Interviewer: The target is a putative polyhydroxyalkanoic acid system protein from Thermotogae: MKELRVHVVHKLGLSEARRRLEEKMGELMEQYEGKFTLESTWKDNTLLFKLAAMGVKTEGTLEIKDTTVTLSGTVPLVAIAFKKRIEESIKRDLEEILRV

The starting binder is a nanobody: QVQLQESGGGLVQAGGSLRLSCAASERTDNIMAFGWFRQGPGKEREFAAAIFGLGGRTYYADSVKGRFTISRDNDKNTVYLQMNSLKPDDTAVYYCAAALRFISGKYYRVSLYDYWGQGTQVTVSS

Structure prediction before any mutation:
Amino acid sequence: MKELRVHVVHKLGLSEARRRLEEKMGELMEQYEGKFTLESTWKDNTLLFKLAAMGVKTEGTLEIKDTTVTLSGTVPLVAIAFKKRIEESIKRDLEEILRV
Amino acid sequence: QVQLQESGGGLVQAGGSLRLSCAASERTDNIMAFGWFRQGPGKEREFAAAIFGLGGRTYYADSVKGRFTISRDNDKNTVYLQMNSLKPDDTAVYYCAAALRFISGKYYRVSLYDYWGQGTQVTVSS
Repeated sequence: MKELRVHVVHKLGLSEARRRLEEKMGELMEQYEGKFTLESTWKDNTLLFKLAAMGVKTEGTLEIKDTTVTLSGTVPLVAIAFKKRIEESIKRDLEEILRV
Repeated sequence: QVQLQESGGGLVQAGGSLRLSCAASERTDNIMAFGWFRQGPGKEREFAAAIFGLGGRTYYADSVKGRFTISRDNDKNTVYLQMNSLKPDDTAVYYCAAALRFISGKYYRVSLYDYWGQGTQVTVSS
């Protein structure tokens, strides 16, 4: 099951949206150093990622376009009951990062 | 294929400064990180500094923290290493490197980096 998906509309353009998201990724990696592992690579303007923390693994994509950002990923079975709350939290965070 | 070319090396007195440049031959949109490594006489290549993404976070080896600054000029596809308060122990060939992927906690490892420059010699005399 896929099956976390968050879609955010923004007015920044591709380059600025990507810059802000990369900056936020760097902040999180520094803040949680040693607490999780992140593997990532770009395929055009889509970030493919694998995240592992506390024995839980998830993977997904972050697609960045001129006016939208779409996060897609897997929800661990132990957390599937909280999927909607997780999506809402991520959506709020992305909206704040991408605010004009 | 990305080709990397370092410049700016040379001979400098202890306490002096140098700025190294690393020019990339092509667009660097897919580069997750740029790094500077150095190899002193009889030593293995070691991590000095890295910069994540477009103008992103920077990381430094403890031996250079506070003295070296990595930066990037997005318009020129160029990465810089500003080296201040140089010591004789900083004598090395300095290599620019680029990684197509990022793995947290591994940005200091030679094996993460896919593309390498030919190196530029920095010699710090006492």

How does it sit?

Designer: Its CDR3 runs along a target strand, hydrogen-bonding to L38, S40 and T41. CDR2 faces the target helix bearing E22, M29 and E30, while CDR1 reaches target R18 and W42. Numbering is sequential along each chain, not by an antibody scheme. All structures and outcomes here are computed, not measured.

Interviewer: Does the binder swap F102Y retain, exceed or fall short of the starting design's binding?

Designer: It is predicted to retain it. Tyrosine keeps phenylalanine's contact with target M29 and backbone bond to S40, and also reaches L38, without evident benefit. The start remains the parent, the best design so far.

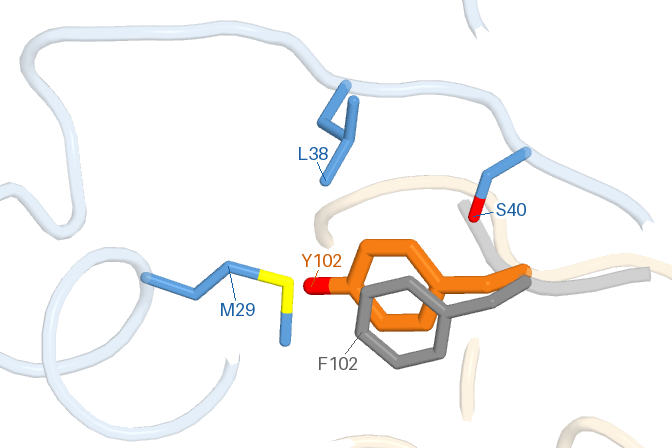
F102Y beside target M29, L38 and S40, with the old side chain gray, the new one orange and target residues blue. Throughout, dashed lines are the polar contacts of just the one model drawn; some don't hold up in repeat predictions, and the text doesn't count them.

Interviewer: Is a candidate with D29L and L100E tighter or looser than the parent?

Designer: Neither; predicted affinity is similar, so the parent stays. These positions bond to target R18 and T41, respectively, through their backbones, which may explain the tolerance.

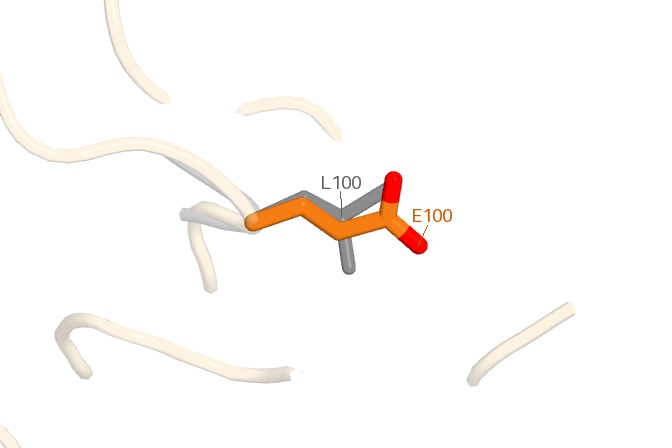
L100E, with no target residue near enough to draw.

Interviewer: What is the net effect of F52I with S104T?

Designer: A predicted gain in binding, making this the parent. Position 52 loses contact with target M29. Threonine keeps serine's bonds to target L38 but rests against T37. Binder L54 now meets target M25 and M29, and binder G55 bonds to target E22's backbone. CDR2 may sit better, but neither swap earns the credit alone.

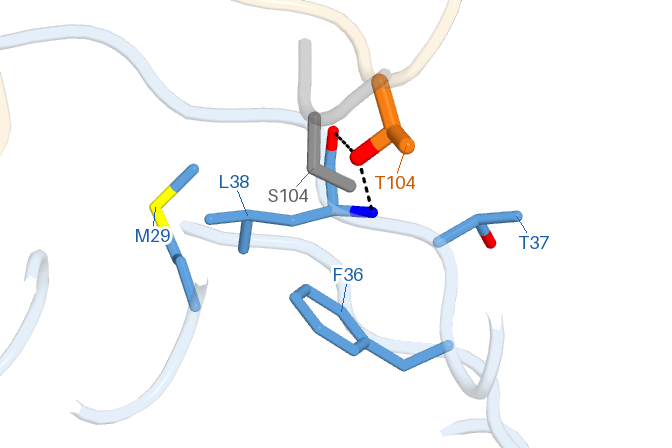
S104T with target M29, F36, T37 and L38.

Interviewer: Would N30I in CDR1 be a gain or a loss?

Designer: Neither, as modelled, so it is left behind. Isoleucine still lies against target W42 but loses asparagine's hydrogen bond to R18, suggesting that bond is dispensable.

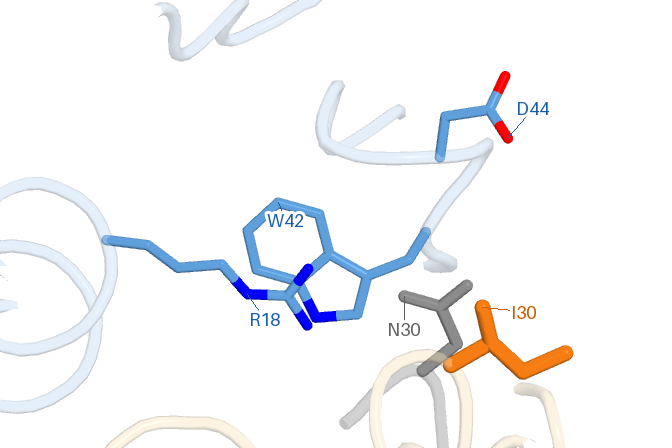
N30I with target R18, W42 and D44.

Interviewer: Can F102V out-bind the parent?

Designer: No, it is predicted to fall short. Valine keeps the backbone bond to target S40 but loses the ring's contacts with M29 and L38, a possible cost in this parent.

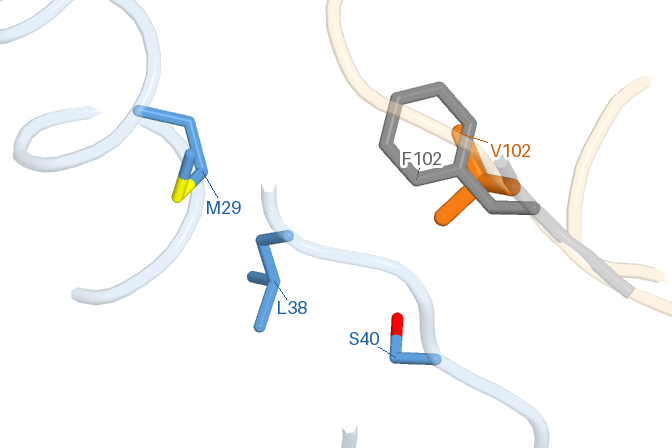
F102V with target M29, L38 and S40.

Interviewer: Would G53D with I103L make the binder better?

Designer: Probably not; it looks worse. Leucine meets target E39 just as isoleucine does. Aspartate gains a hydrogen bond to target W42 but puts negative charge beside E22, which glycine only grazes. Repulsion is plausible, though the swaps aren't separated.

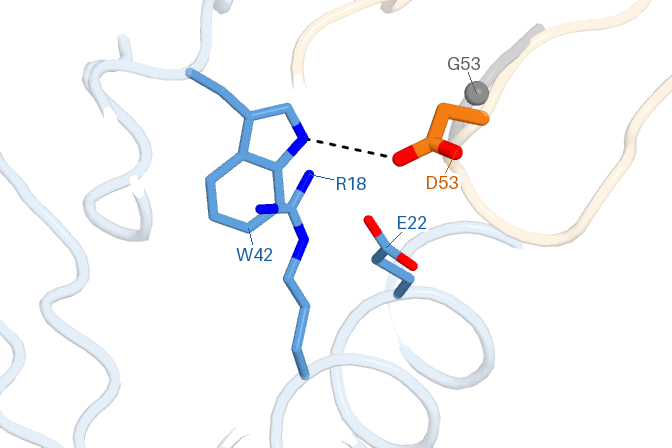
G53D with target R18, E22 and W42.

Interviewer: Does L54Y match, exceed or fall short of the parent's binding?

Designer: It far exceeds it in the prediction, and becomes the parent. Leucine touches target M25 and M29; tyrosine also reaches E22, L38 and L47 and hydrogen-bonds to S40. Its ring seems to fill a largely greasy pocket between helix and sheet, with a partner for its hydroxyl. Binder R57 also trades a salt bridge with target E33 for ones with E23 and E30.

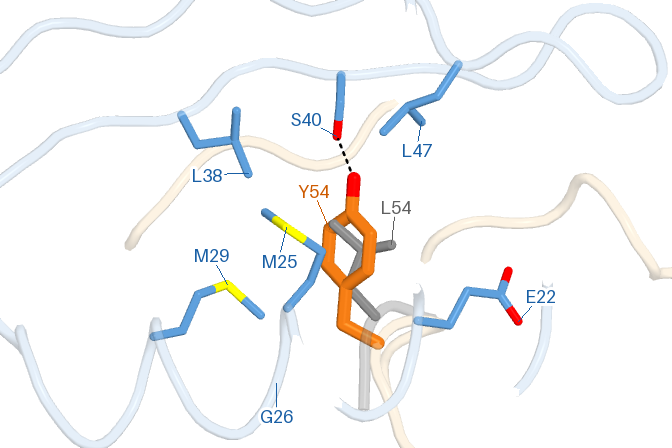
L54Y with target E22, M25, G26, M29, L38, S40 and L47.

Interviewer: Is the candidate with Y54T and R57H tighter or looser?

Designer: Far looser, by prediction. Threonine engages only target E22, vacating the pocket. Histidine contacts target G26 and E27 but, being mostly uncharged, loses arginine's salt bridges. Either loss could matter.

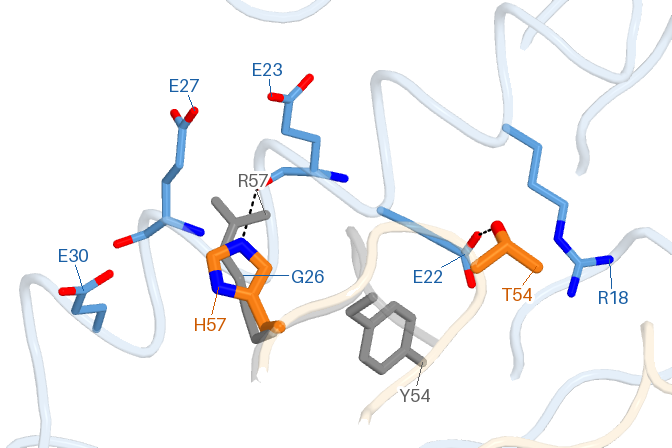
Y54T and R57H near target E22, E23, G26, E27 and E30, with the old binder laid onto the new pose.

Interviewer: What is the net effect of R101Y with F102W?

Designer: A predicted loss in binding. Tyrosine leans on target T41, which arginine only skims, and tryptophan keeps phenylalanine's contacts. Binder R57 loses its bridge to target E23, but the contacts offer no clear explanation.

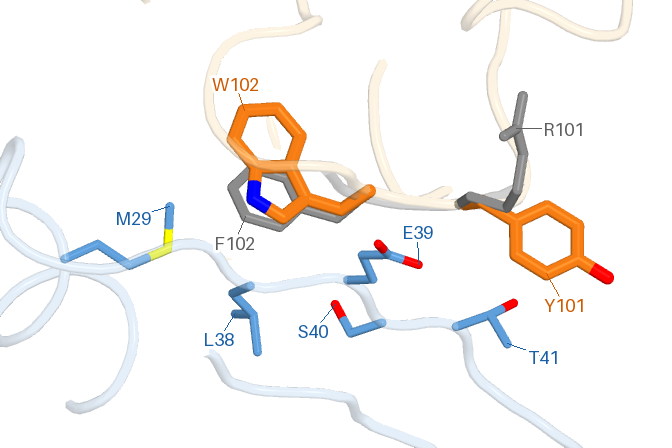
R101Y and F102W with target M29, L38, E39, S40 and T41.

Interviewer: Would M32A with F102Y be a gain or a loss?

Designer: A computed loss. Alanine gives up methionine's contacts with target S40, T41 and W42, while binder positions 102 and 54 lose touch with target L38. F102Y alone is neutral in the starting design, so I suspect M32A, though the parent differs here.

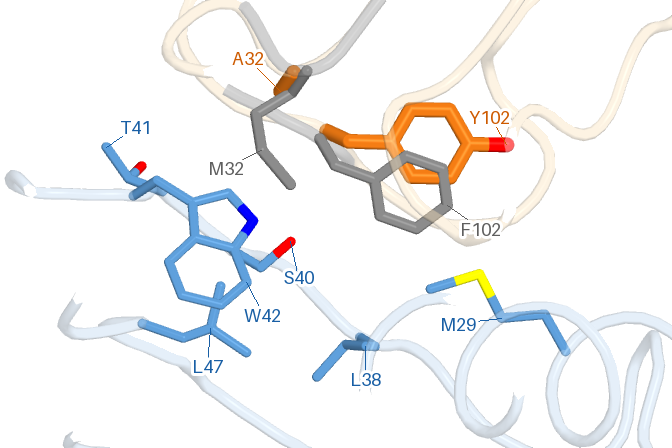
M32A and F102Y with target M29, L38, S40, T41, W42 and L47.

Interviewer: Can G53S with F102S out-bind the parent?

Designer: Yes, it is predicted to, and it becomes the parent. Like glycine, S53 only brushes target E22. Binder S102 keeps the backbone bond to target S40 while shedding the ring's contacts, and binder R57 now meets target M29. The ring is apparently unnecessary in this setting, but the contacts don't readily explain the gain.

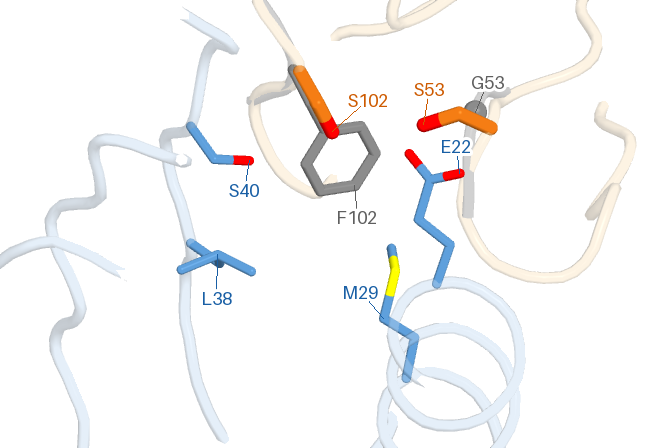
G53S and F102S with target E22, M29, L38 and S40.

Interviewer: Would G55S with R101E improve the binder?

Designer: Probably not; it looks far worse. No reliable pose emerges, so the new contacts are unknown. In the parent, G55 bonds backbone to backbone with target E22, and binder R101 forms a salt bridge with target E39. Reversing that charge could cause repulsion, and replacing glycine could strain CDR2.

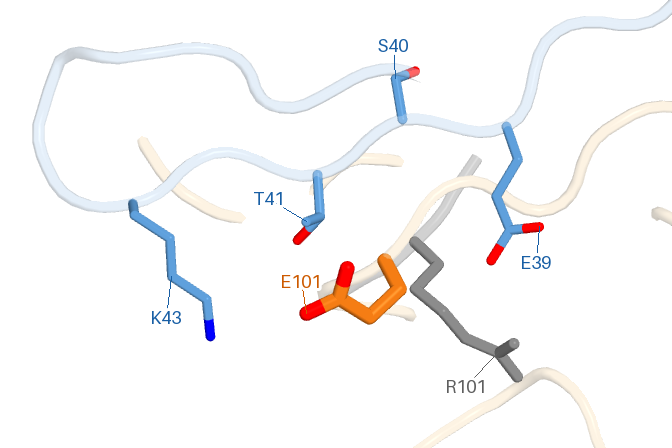
R101E near target E39, S40, T41 and K43, with the candidate laid onto the parent's pose.

Interviewer: Does L100F retain, exceed or fall short of the parent's binding?

Designer: It retains it, as modelled, and the parent stays. The backbone bond to target T41 persists and the ring adds no contact, again suggesting this side chain matters little.

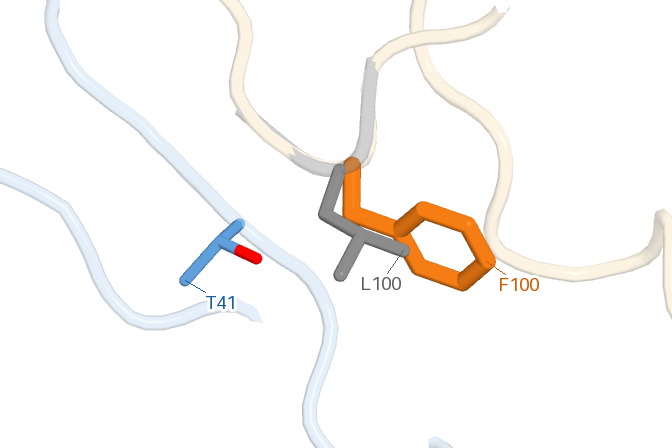
L100F with target T41.

Interviewer: Is the reversion S53G tighter or looser?

Designer: Looser, by prediction, so serine itself helps in this parent. Either residue scarcely reaches target E22. With glycine, binder R57 leaves target M29 and bonds to the backbone of target G26, so serine may act indirectly by shaping the loop.

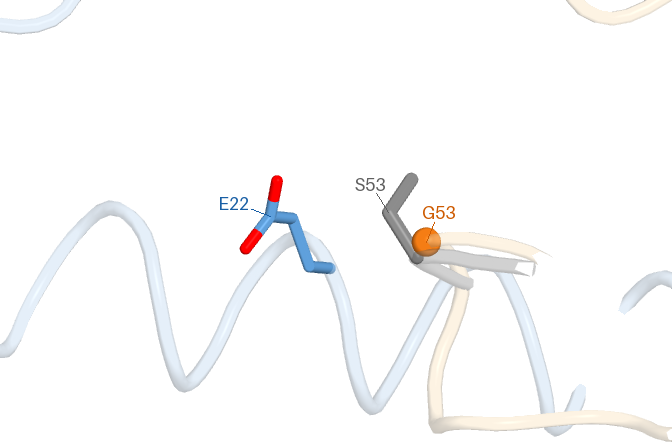
S53G with target E22.

Interviewer: What is the net effect of I52L?

Designer: A loss in predicted binding. Both isomers touch target M29, so the contacts don't account for it.

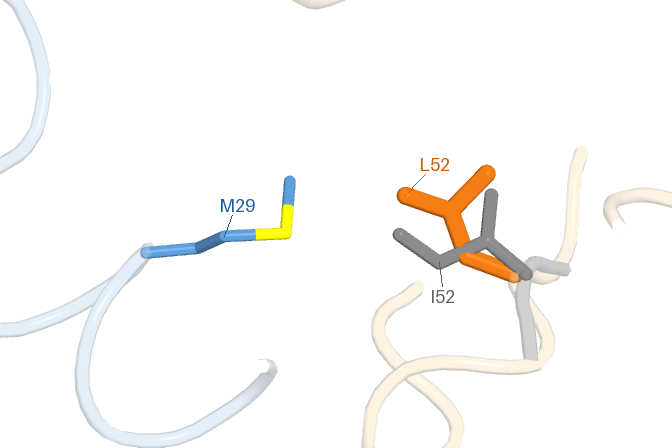
I52L with target M29.

Interviewer: Would S102T be a gain or a loss?

Designer: A predicted loss, although threonine keeps the backbone bond to target S40 and adds another hydrogen bond to it. Like valine, it branches next to the backbone, which may fit poorly here.

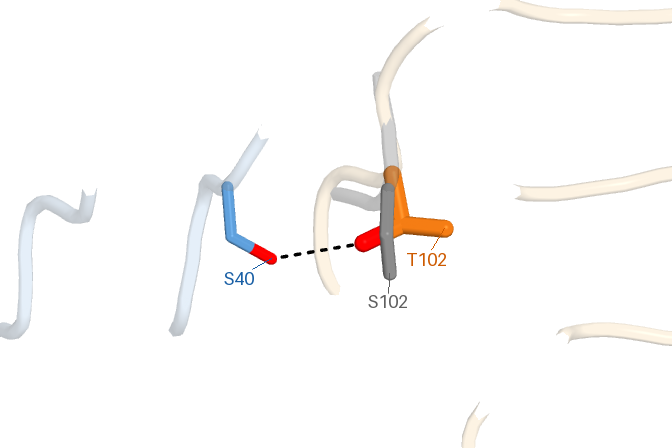
S102T with target S40.

Interviewer: Which candidate is best overall?

Designer: The one carrying F52I, G53S, L54Y, F102S and S104T. Its interface is confidently modelled, and it is predicted to bind far better than the start: QVQLQESGGGLVQAGGSLRLSCAASERTDNIMAFGWFRQGPGKEREFAAAIISYGGRTYYADSVKGRFTISRDNDKNTVYLQMNSLKPDDTAVYYCAAALRSITGKYYRVSLYDYWGQGTQVTVSS

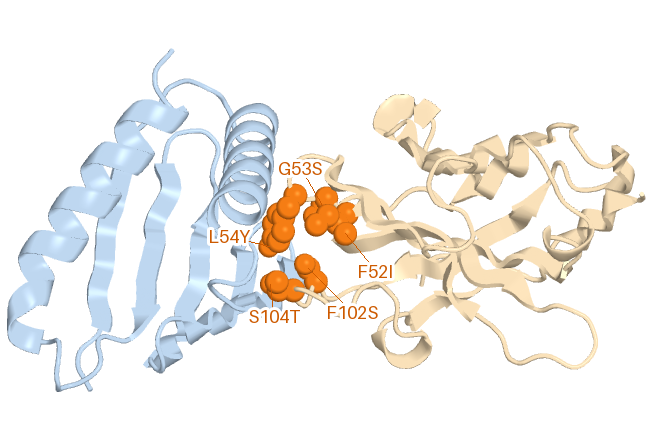
The final complex, with the target pale blue, the binder pale orange and side chains that differ from the start as orange spheres.

Interviewer: What does this target want from a binder?

Designer: Above all, the predictions favor tyrosine at binder position 54, reaching among target M25, M29 and L38 to bond with S40. Around it they favor isoleucine at 52 and serine at 53. Paired swaps suggest keeping the binder's flexible G55, its long M32 against target W42, and its positive R57 and R101 opposite target E30 and E39.

CDR3 holds the target strand largely through the backbone at binder positions 100, 102 and 104. Position 100 tolerates varied side chains, while the best design has serine at 102 and threonine at 104. The predictions discourage valine or threonine at 102 and leucine at 52. Less certainly, because those swaps come paired, they argue against shrinking binder residue 32 or 54, and against placing acidic side chains beside target E22 or E39.